# Substitutions in a minibinder against cobalt-precorrin-6B C(15)-methyltransferase

The target was the bacterial cobalt-precorrin-6B C(15)-methyltransferase (decarboxylating).

Target sequence: MKDELFLRGENVPMTKEAVRALALSKLELHRASHLIDVGAGTGSVSIEAALQFPSLQVTAIERNPAALRLLDENRQRFACGNIDILPGEAPMTITGKADAVFMGGSGGHLTALIDWAMGHLHPGGRLVMTFILQENLHSALAHLAHIGACRMDCVQLQLSSLTPLGAGHYFKPNNPVFVIACQKEENHVRDI

Starting binder sequence: LYYDKSFFDDYEGDKYYNLEYYEGLFEYYIKKFRKKYGLPDDGDYSLDSLDDEEAKAFFYWLYKERGFSKNFARNLYKALMKRRYQ

Predicted structure:
């Protein structure tokens, strides 16, 4: 979905189209029943997921009142009845587990947030995270290795958009975005 | 005004929400709630402007019509009743 389709505020970040498309692919939602979107912002990830997969239940976690209004308005605009808006901040108590968790950035306490996400995943569930800061990327990779996350994958996404400049055009680069995807360990194979 | 009476029954609550932090959000939605249901508009959109039955209908509407989570609506209703009646 194009970024322009979503209502935006100046102080509410949004996962951009190319990063969002890659993140949604790595979440493997075609076999998921429940997605948790941590820090949903404008709701772009939640809404695109809900529209692509009408049977998917989405729990969109957001703490910021301005972002919650945008999330609700965007949800209403696209008629996504399969999105529940959950005001709050992870780590927090949620009933049930998910097949996929998306985190589009990090505050402090990244290792606690990763542990929380893993605790809310079913075995074989997918975790996808995005980062712009190398320090957070390195902390996430180290912690995921420490807790034994499976099917680890990390890519650097670099984009340049054709942009007008005077009478001509140039390719304006975006800041690189790092995308980590991994999986919670499957249930123990019986007696092997 | 409508709400499912069982929606608020027997809920223990697993998170305590800060009503003051969300006050601006409630003022925004109370205004929309009153407009939707043709309620009097005296310009007071505070939570205190709702009596107990109106508060139940309002938080149920947040869940049912605006897509806010059931637990959020129930926990905030409990927080409001605790503030009113201790």
């Amino acid at each position: 979905m194009k970024d322009e389709l979503f209502l935006r505020g100046e102080n509410v970040p949004m996962t951009k189209e190319a990063v969002r498309a890659l993140a949604l692919s790595k979440l493997e939602l075609h076999r998921a029943s429940h997605l948790i979107d941590v820090g949903a912002g404008t709701g772009s990830v939640s809404i695109e997921a809900a529209l692509q997969f009408p049977s998917l239940q989405v729990t969109a976690i957001e703490r910021n009142p301005a972002a919650l209004r945008l999330l609700d308005e965007n949800r209403q605009r696209f008629a996504c009845g399969n999105i529940d808006i959950l005001p709050g901040e992870a780590p927090m108590t949620i009933t049930g587990k998910a097949d996929a968790v998306f985190m589009g950035g990090s505050g402090g306490h990244l290792t606690a947030l990763i542990d929380w996400a893993m605790g809310h995943l079913h075995p074989g569930g997918r975790l996808v995270m995005t980062f712009i800061l190398q320090e957070n990327l390195h902390s996430a990779l180290a912690h995921l290795a420490h807790i034994g996350a499976c099917r680890m994958d990390c890519v650097q996404l670099q984009l340049s958009s054709l942009t007008p400049l005077g009478a001509g055009h140039y390719f304006k680069p975006n800041n690189p975005v790092f995308v980590i995807a991994c999986q919670k360990e499957e249930n123990h194979v019986r007696d092997i | 005004l409508y709400y499912d009476k069982s929606f608020f029954d027997d809920y223990e609550g697993d998170k305590y929400y800060n009503l003051e932090y969300y006050e601006g959000l409630f003022e925004y939605y109370i205004k929309k709630f009153r407009k939707k249901y043709g309620l009097p508009d005296d310009g007071d959109y505070s939570l205190d402007s709702l009596d107990d039955e109106e508060a139940k209908a309002f938080f149920y509407w947040l869940y049912k019509e605006r897509g806010f989570s059931k637990n959020f609506a129930r926990n905030l209703y409990k927080a409001l009743m605790k503030r009113r009646y201790q």

All structures and effects on binding described here were computed, so they are plausible estimates rather than measurements.

## 1. Y21→D/Y28→W

The predicted consequence of Y21→D/Y28→W was weakened binding. In the binder's first helix, Y21 had hydrogen-bonded to the backbone of target R63 and rested against P65, while Y28 had lain against target R69 and hydrogen-bonded to E73. The mutant could not be placed reliably, and either substitution might have been responsible. The starting sequence remained the working design.

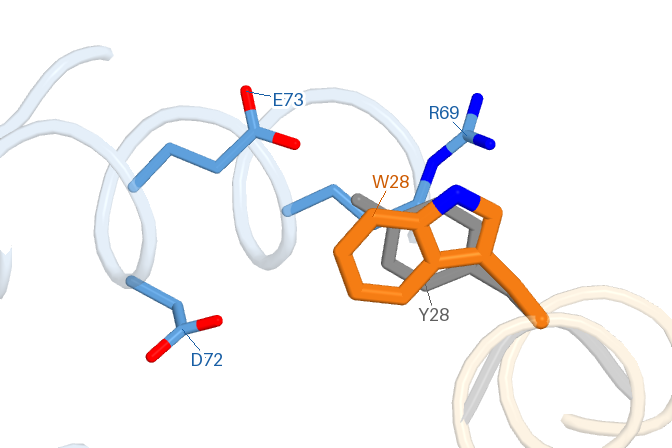
Y28→W overlaid on the earlier pose, with the old side chain gray, the new one orange and target R69, D72 and E73 blue. These views use one predicted model apiece and draw its polar contacts as dashes; the discussion ignores those that don't recur across predictions.

## 2. F68→Y

Incorporating F68→Y boosted predicted affinity. Both rings, projecting from a binder loop, lay against target I85 and P87, while binder R66 lost its packing against target Q76. Tyrosine kept an aromatic face suited to this nonpolar patch, but its hydroxyl made no evident bond to explain the gain. The substitution entered the working design.

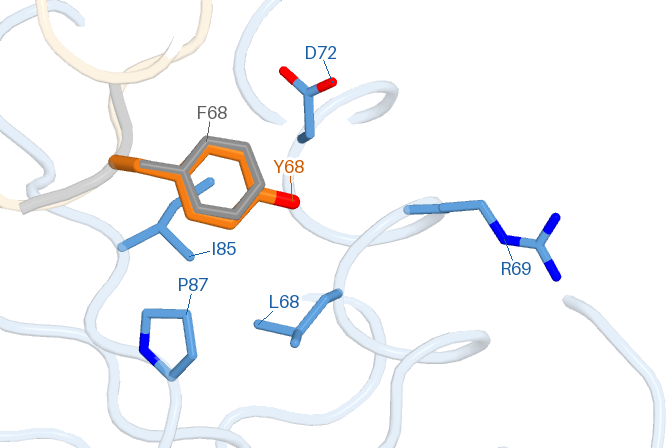
F68→Y beside target L68, R69, D72, I85 and P87.

## 3. L25→M/R66→K

The binder with L25→M/R66→K was predicted to fall far short of the working design. L25, in the first helix, had nestled against target L68 and R69, and R66, in the second, had formed a salt bridge with target D72. Although hydrophobicity and charge were conserved, no dependable binding mode emerged, suggesting that shape mattered at one or both positions.

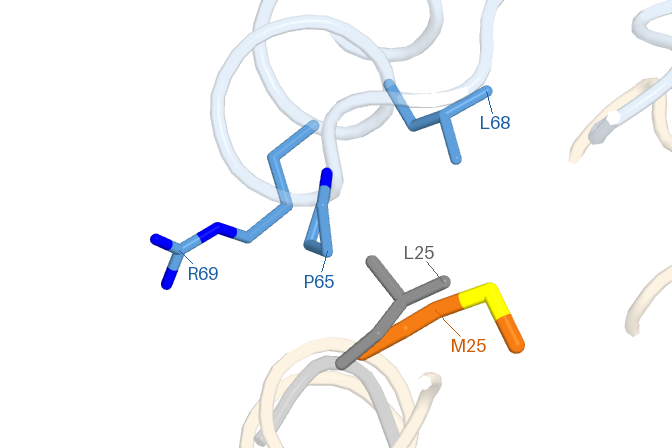
L25→M overlaid on the earlier pose, near target P65, L68 and R69.

## 4. K15→Y

K15→Y was predicted to benefit binding. The lysine, in a binder loop, had made no lasting contact, whereas tyrosine settled against target G88 and M92. The gain may have come from this packing or simply from removing the lysine. Y15 was carried forward.

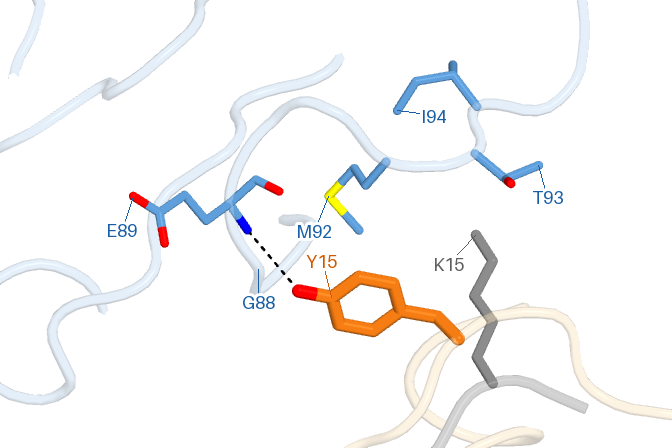
K15→Y beside target G88, E89, M92, T93 and I94.

## 5. R66→H

The modelled result of R66→H was roughly preserved binding. Histidine gave up the salt bridge but packed against target D72 and hydrogen-bonded to both D72 and Q76. These contacts apparently compensated, implying that a full positive charge was not essential. The working design kept arginine.

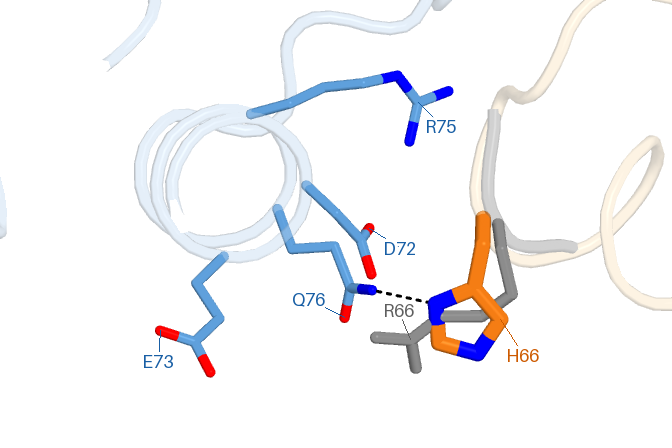
R66→H beside target D72, E73, R75 and Q76.

## 6. Y29→F/N71→Y

Introducing Y29→F/N71→Y reduced predicted affinity. In the binder's first helix, F29 still touched target D72 but lacked the hydroxyl to hydrogen-bond with it. In the third helix, position 71 traded a hydrogen bond to target T95 for packing against L86. Binder Y15 also lost contact with target M92. New packing elsewhere apparently did not repay these losses, though neither substitution was tested alone.

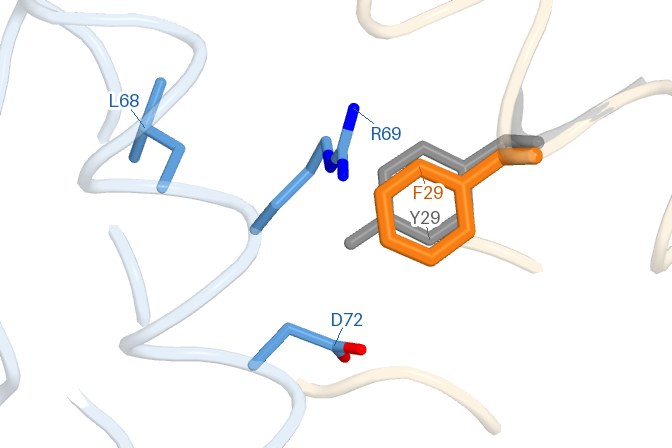
Y29→F beside target L68, R69 and D72.

## 7. Y21→E/R66→N

The binder with Y21→E/R66→N underperformed the working design in the prediction. E21 formed a salt bridge with target R63, replacing tyrosine's backbone hydrogen bond and its packing against target P65. N66 made a backbone hydrogen bond to target R75 but no longer engaged D72. Losing the ring, the D72 contact or both probably outweighed the new bonds.

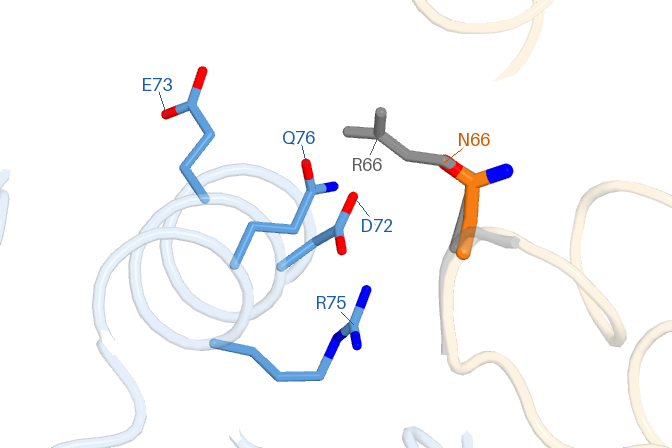
R66→N beside target D72, E73, R75 and Q76.

## 8. R66→L/Y68→D

R66→L/Y68→D was expected to be severely detrimental to binding, and no convincing complex was obtained. Leucine could not reproduce the salt bridge to target D72, and aspartate put a charge where a ring had covered target I85 and P87. Either mismatch could have contributed.

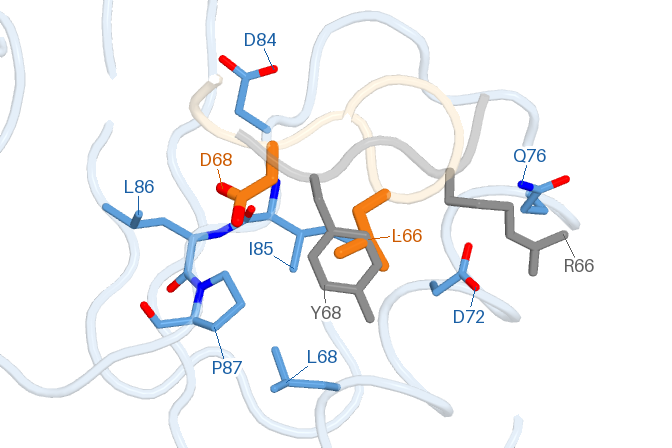
R66→L/Y68→D overlaid on the earlier pose, near target D72, Q76, I85 and P87.

## 9. Y15→E/Y17→I

Y15→E/Y17→I left computed binding about the same. E15 gave up the packing against target G88 and M92 and only grazed T93. Binder Y17, also in a loop, had touched target P87 and hydrogen-bonded to its backbone, whereas I17 made no persistent contact. Both rings thus seemed dispensable, and the gain in mutant 4 may have owed more to removing lysine. The pair was not adopted.

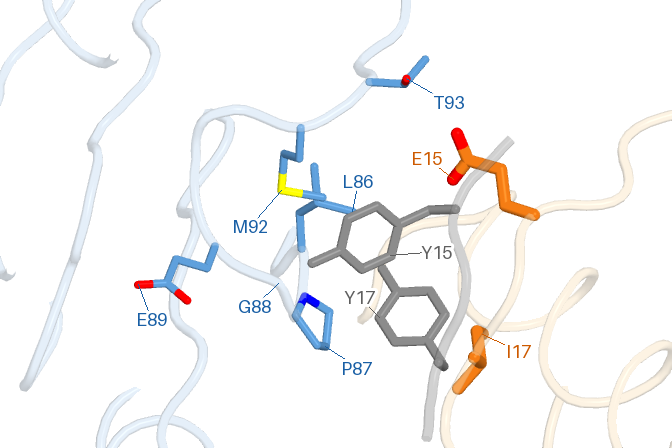
Y15→E/Y17→I beside target P87, G88, M92 and T93.

## 10. Y68→M/F72→E

Incorporating Y68→M/F72→E sharply reduced predicted affinity. Binder Y68 and F72, the latter in the third helix, had both pressed against target P87, and without them the binder's placement became uncertain. Aromatic faces pack well against proline, so losing that cover or introducing a nearby charge plausibly caused the decline.

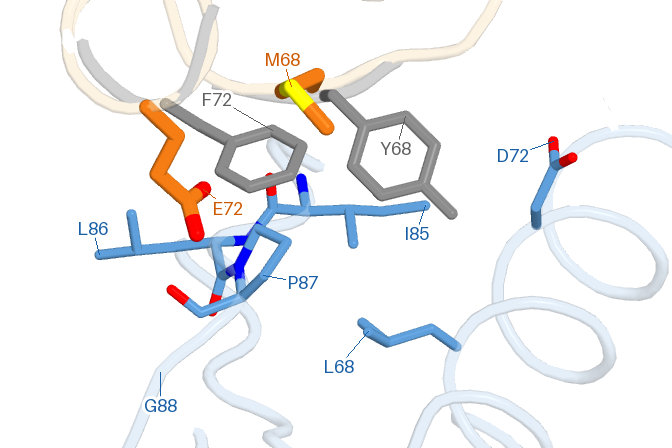
Y68→M/F72→E overlaid on the earlier pose, near target I85, L86 and P87.

## 11. G67→E

The binder with G67→E was modelled as binding far more poorly than the working design. G67, in the loop after the second helix, had made a main-chain hydrogen bond with the backbone of target strand residue I85. The mutant had no trustworthy docked arrangement. Glycine probably allowed a close approach or a backbone conformation that glutamate could not.

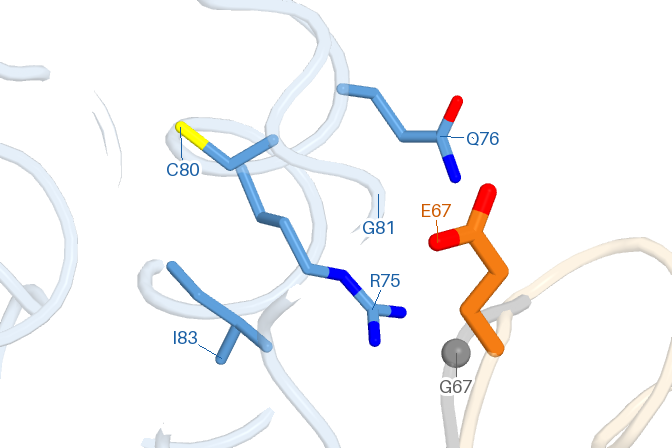
G67→E beside target R75, Q76, C80, G81 and I83.

## 12. Y17→V

Y17→V was predicted to be roughly neutral for binding. Valine lost both the hydrogen bond and the packing with target P87, while binder Y22 gained contact with target L68. This single substitution supported the inference that Y17 contributed little overall despite its contacts. The working design was unchanged.

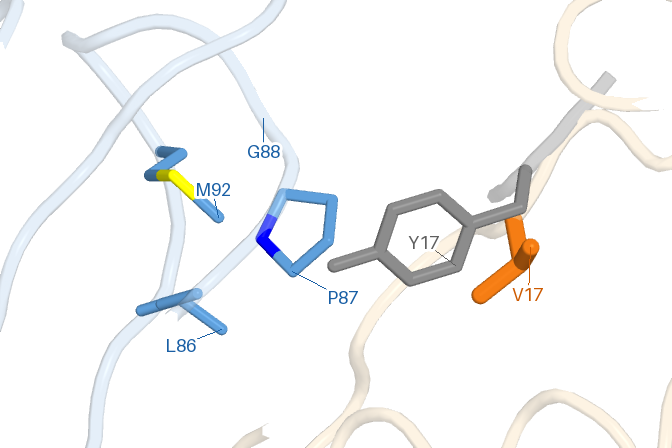
Y17→V beside target L86, P87, G88 and M92.

## 13. Y21→Q

The computed consequence of Y21→Q was weaker binding. Glutamine only brushed target R63 and P65, where tyrosine had supplied a hydrogen bond and packing. A new bond from binder Y22 to the backbone of target G88 apparently did not compensate. Consistent with mutants 1 and 7, polarity alone seemed a poor replacement for the tyrosine ring.

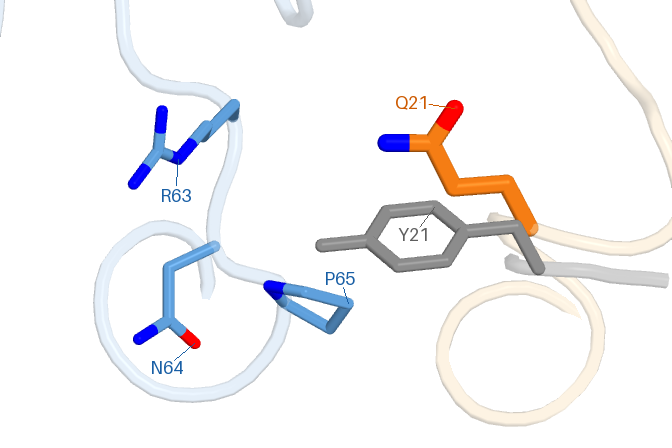
Y21→Q beside target R63, N64 and P65.

## 14. E65→V/R66→D

Introducing E65→V/R66→D greatly lowered predicted affinity. In the binder's second helix, E65 had only skimmed target Q76, and valine made no stable contact. D66 hydrogen-bonded to target R75 and Q76 but placed a negative charge beside D72. Replacing a salt bridge with repulsion was a plausible cause, although the substitutions were not separated.

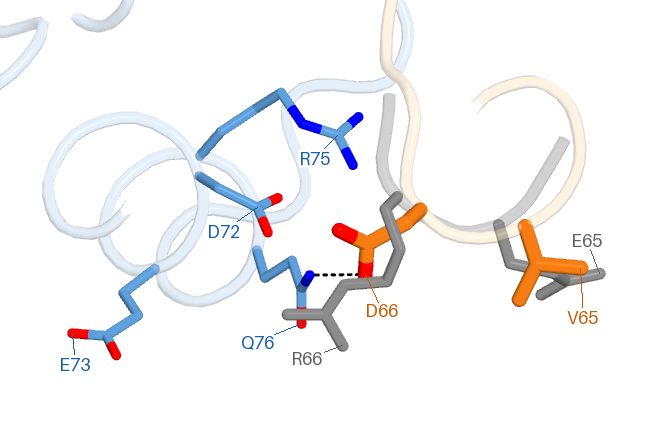
E65→V/R66→D beside target D72, E73, R75 and Q76.

## 15. Y17→I/F72→Y

The binder with Y17→I/F72→Y was predicted to outbind the working design. I17 relinquished target P87, while Y72 kept its own P87 contact and added target L86. In the first helix, the hydrogen bond from binder Y21 shifted from the backbone of target R63 to its side chain. Binder Y22 now bonded to that backbone and touched target L68.

The broader packing and rearranged bonds may explain the gain, but neither substitution could be credited alone. Both entered the working design.

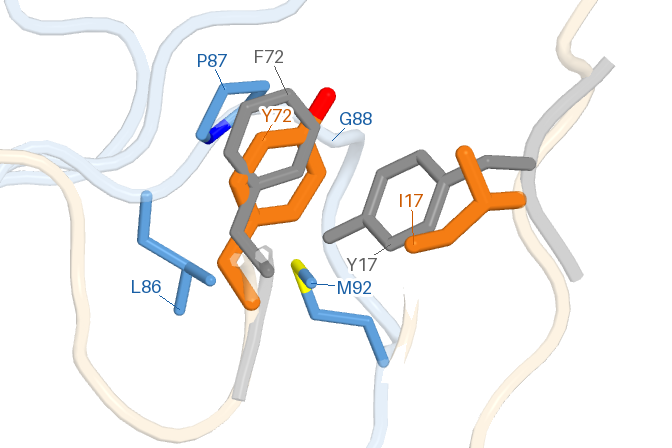
Y17→I/F72→Y beside target L86, P87, G88 and M92.

## 16. R66→Q

R66→Q was expected to be strongly detrimental to binding. It removed the salt bridge to target D72, and the mutant found no well-defined position on the target. Because histidine had been tolerated, lost charge alone seemed an insufficient explanation. Glutamine may have lacked the geometry to engage D72.

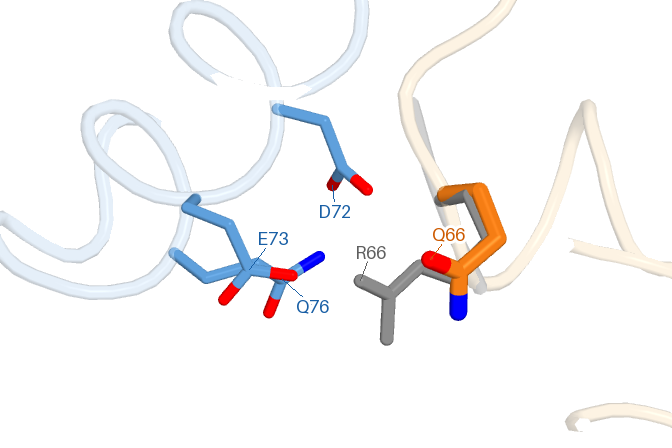
R66→Q overlaid on the earlier pose, near target D72, E73 and Q76.

## 17. Y15→W

The predicted result of Y15→W was essentially preserved binding. Tyrosine had rested against target M92, whereas tryptophan lay against target L86 and T93. As with glutamate, the position appeared not to depend on one particular contact. The working design kept tyrosine.

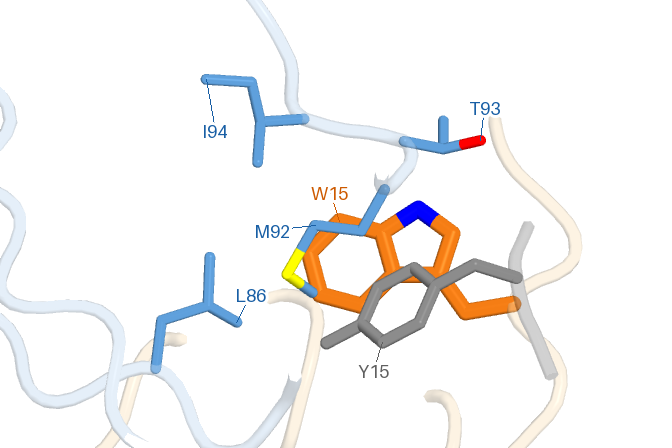
Y15→W beside target L86, M92, T93 and I94.

## The final design and what the target favored

The best design was mutant 15, which carried K15→Y/Y17→I/F68→Y/F72→Y. It had a confidently modelled interface and was predicted to bind far better than the starting binder.

Final sequence: LYYDKSFFDDYEGDYYINLEYYEGLFEYYIKKFRKKYGLPDDGDYSLDSLDDEEAKAFFYWLYKERGYSKNYARNLYKALMKRRYQ

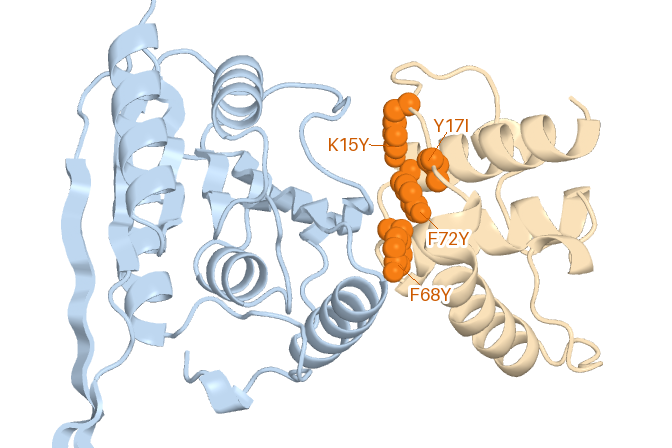
The final complex, with the target pale blue, the binder pale orange and side chains that differ from the start as orange spheres.

Along the target's I85–P87 strand, the predictions favored aromatic residues at binder positions 68 and 72, with tyrosine at both in the best design. They also favored glycine at 67, whose backbone, like that of binder S69, paired with target I85.

Opposite target D72, they favored arginine at binder position 66, with histidine tolerated. Against target R63 and P65, they favored tyrosine at 21. Binder L25, Y28, Y29 and N71 supplied further packing or hydrogen bonds and seemed worth keeping, although each was changed only in a double mutant. Binder Y22 made broad contacts but was never varied. Positions 15 and 17 were more permissive, though lysine at 15 was disfavored.

The predictions argued against acidic residues at binder positions 21, 66, 67, 68 and 72, with only the one at 67 tested alone. They also disfavored glutamine at 21 or 66 and, more generally, designs that gave up the contact between position 66 and target D72 or stripped the aromatic cover from target P87.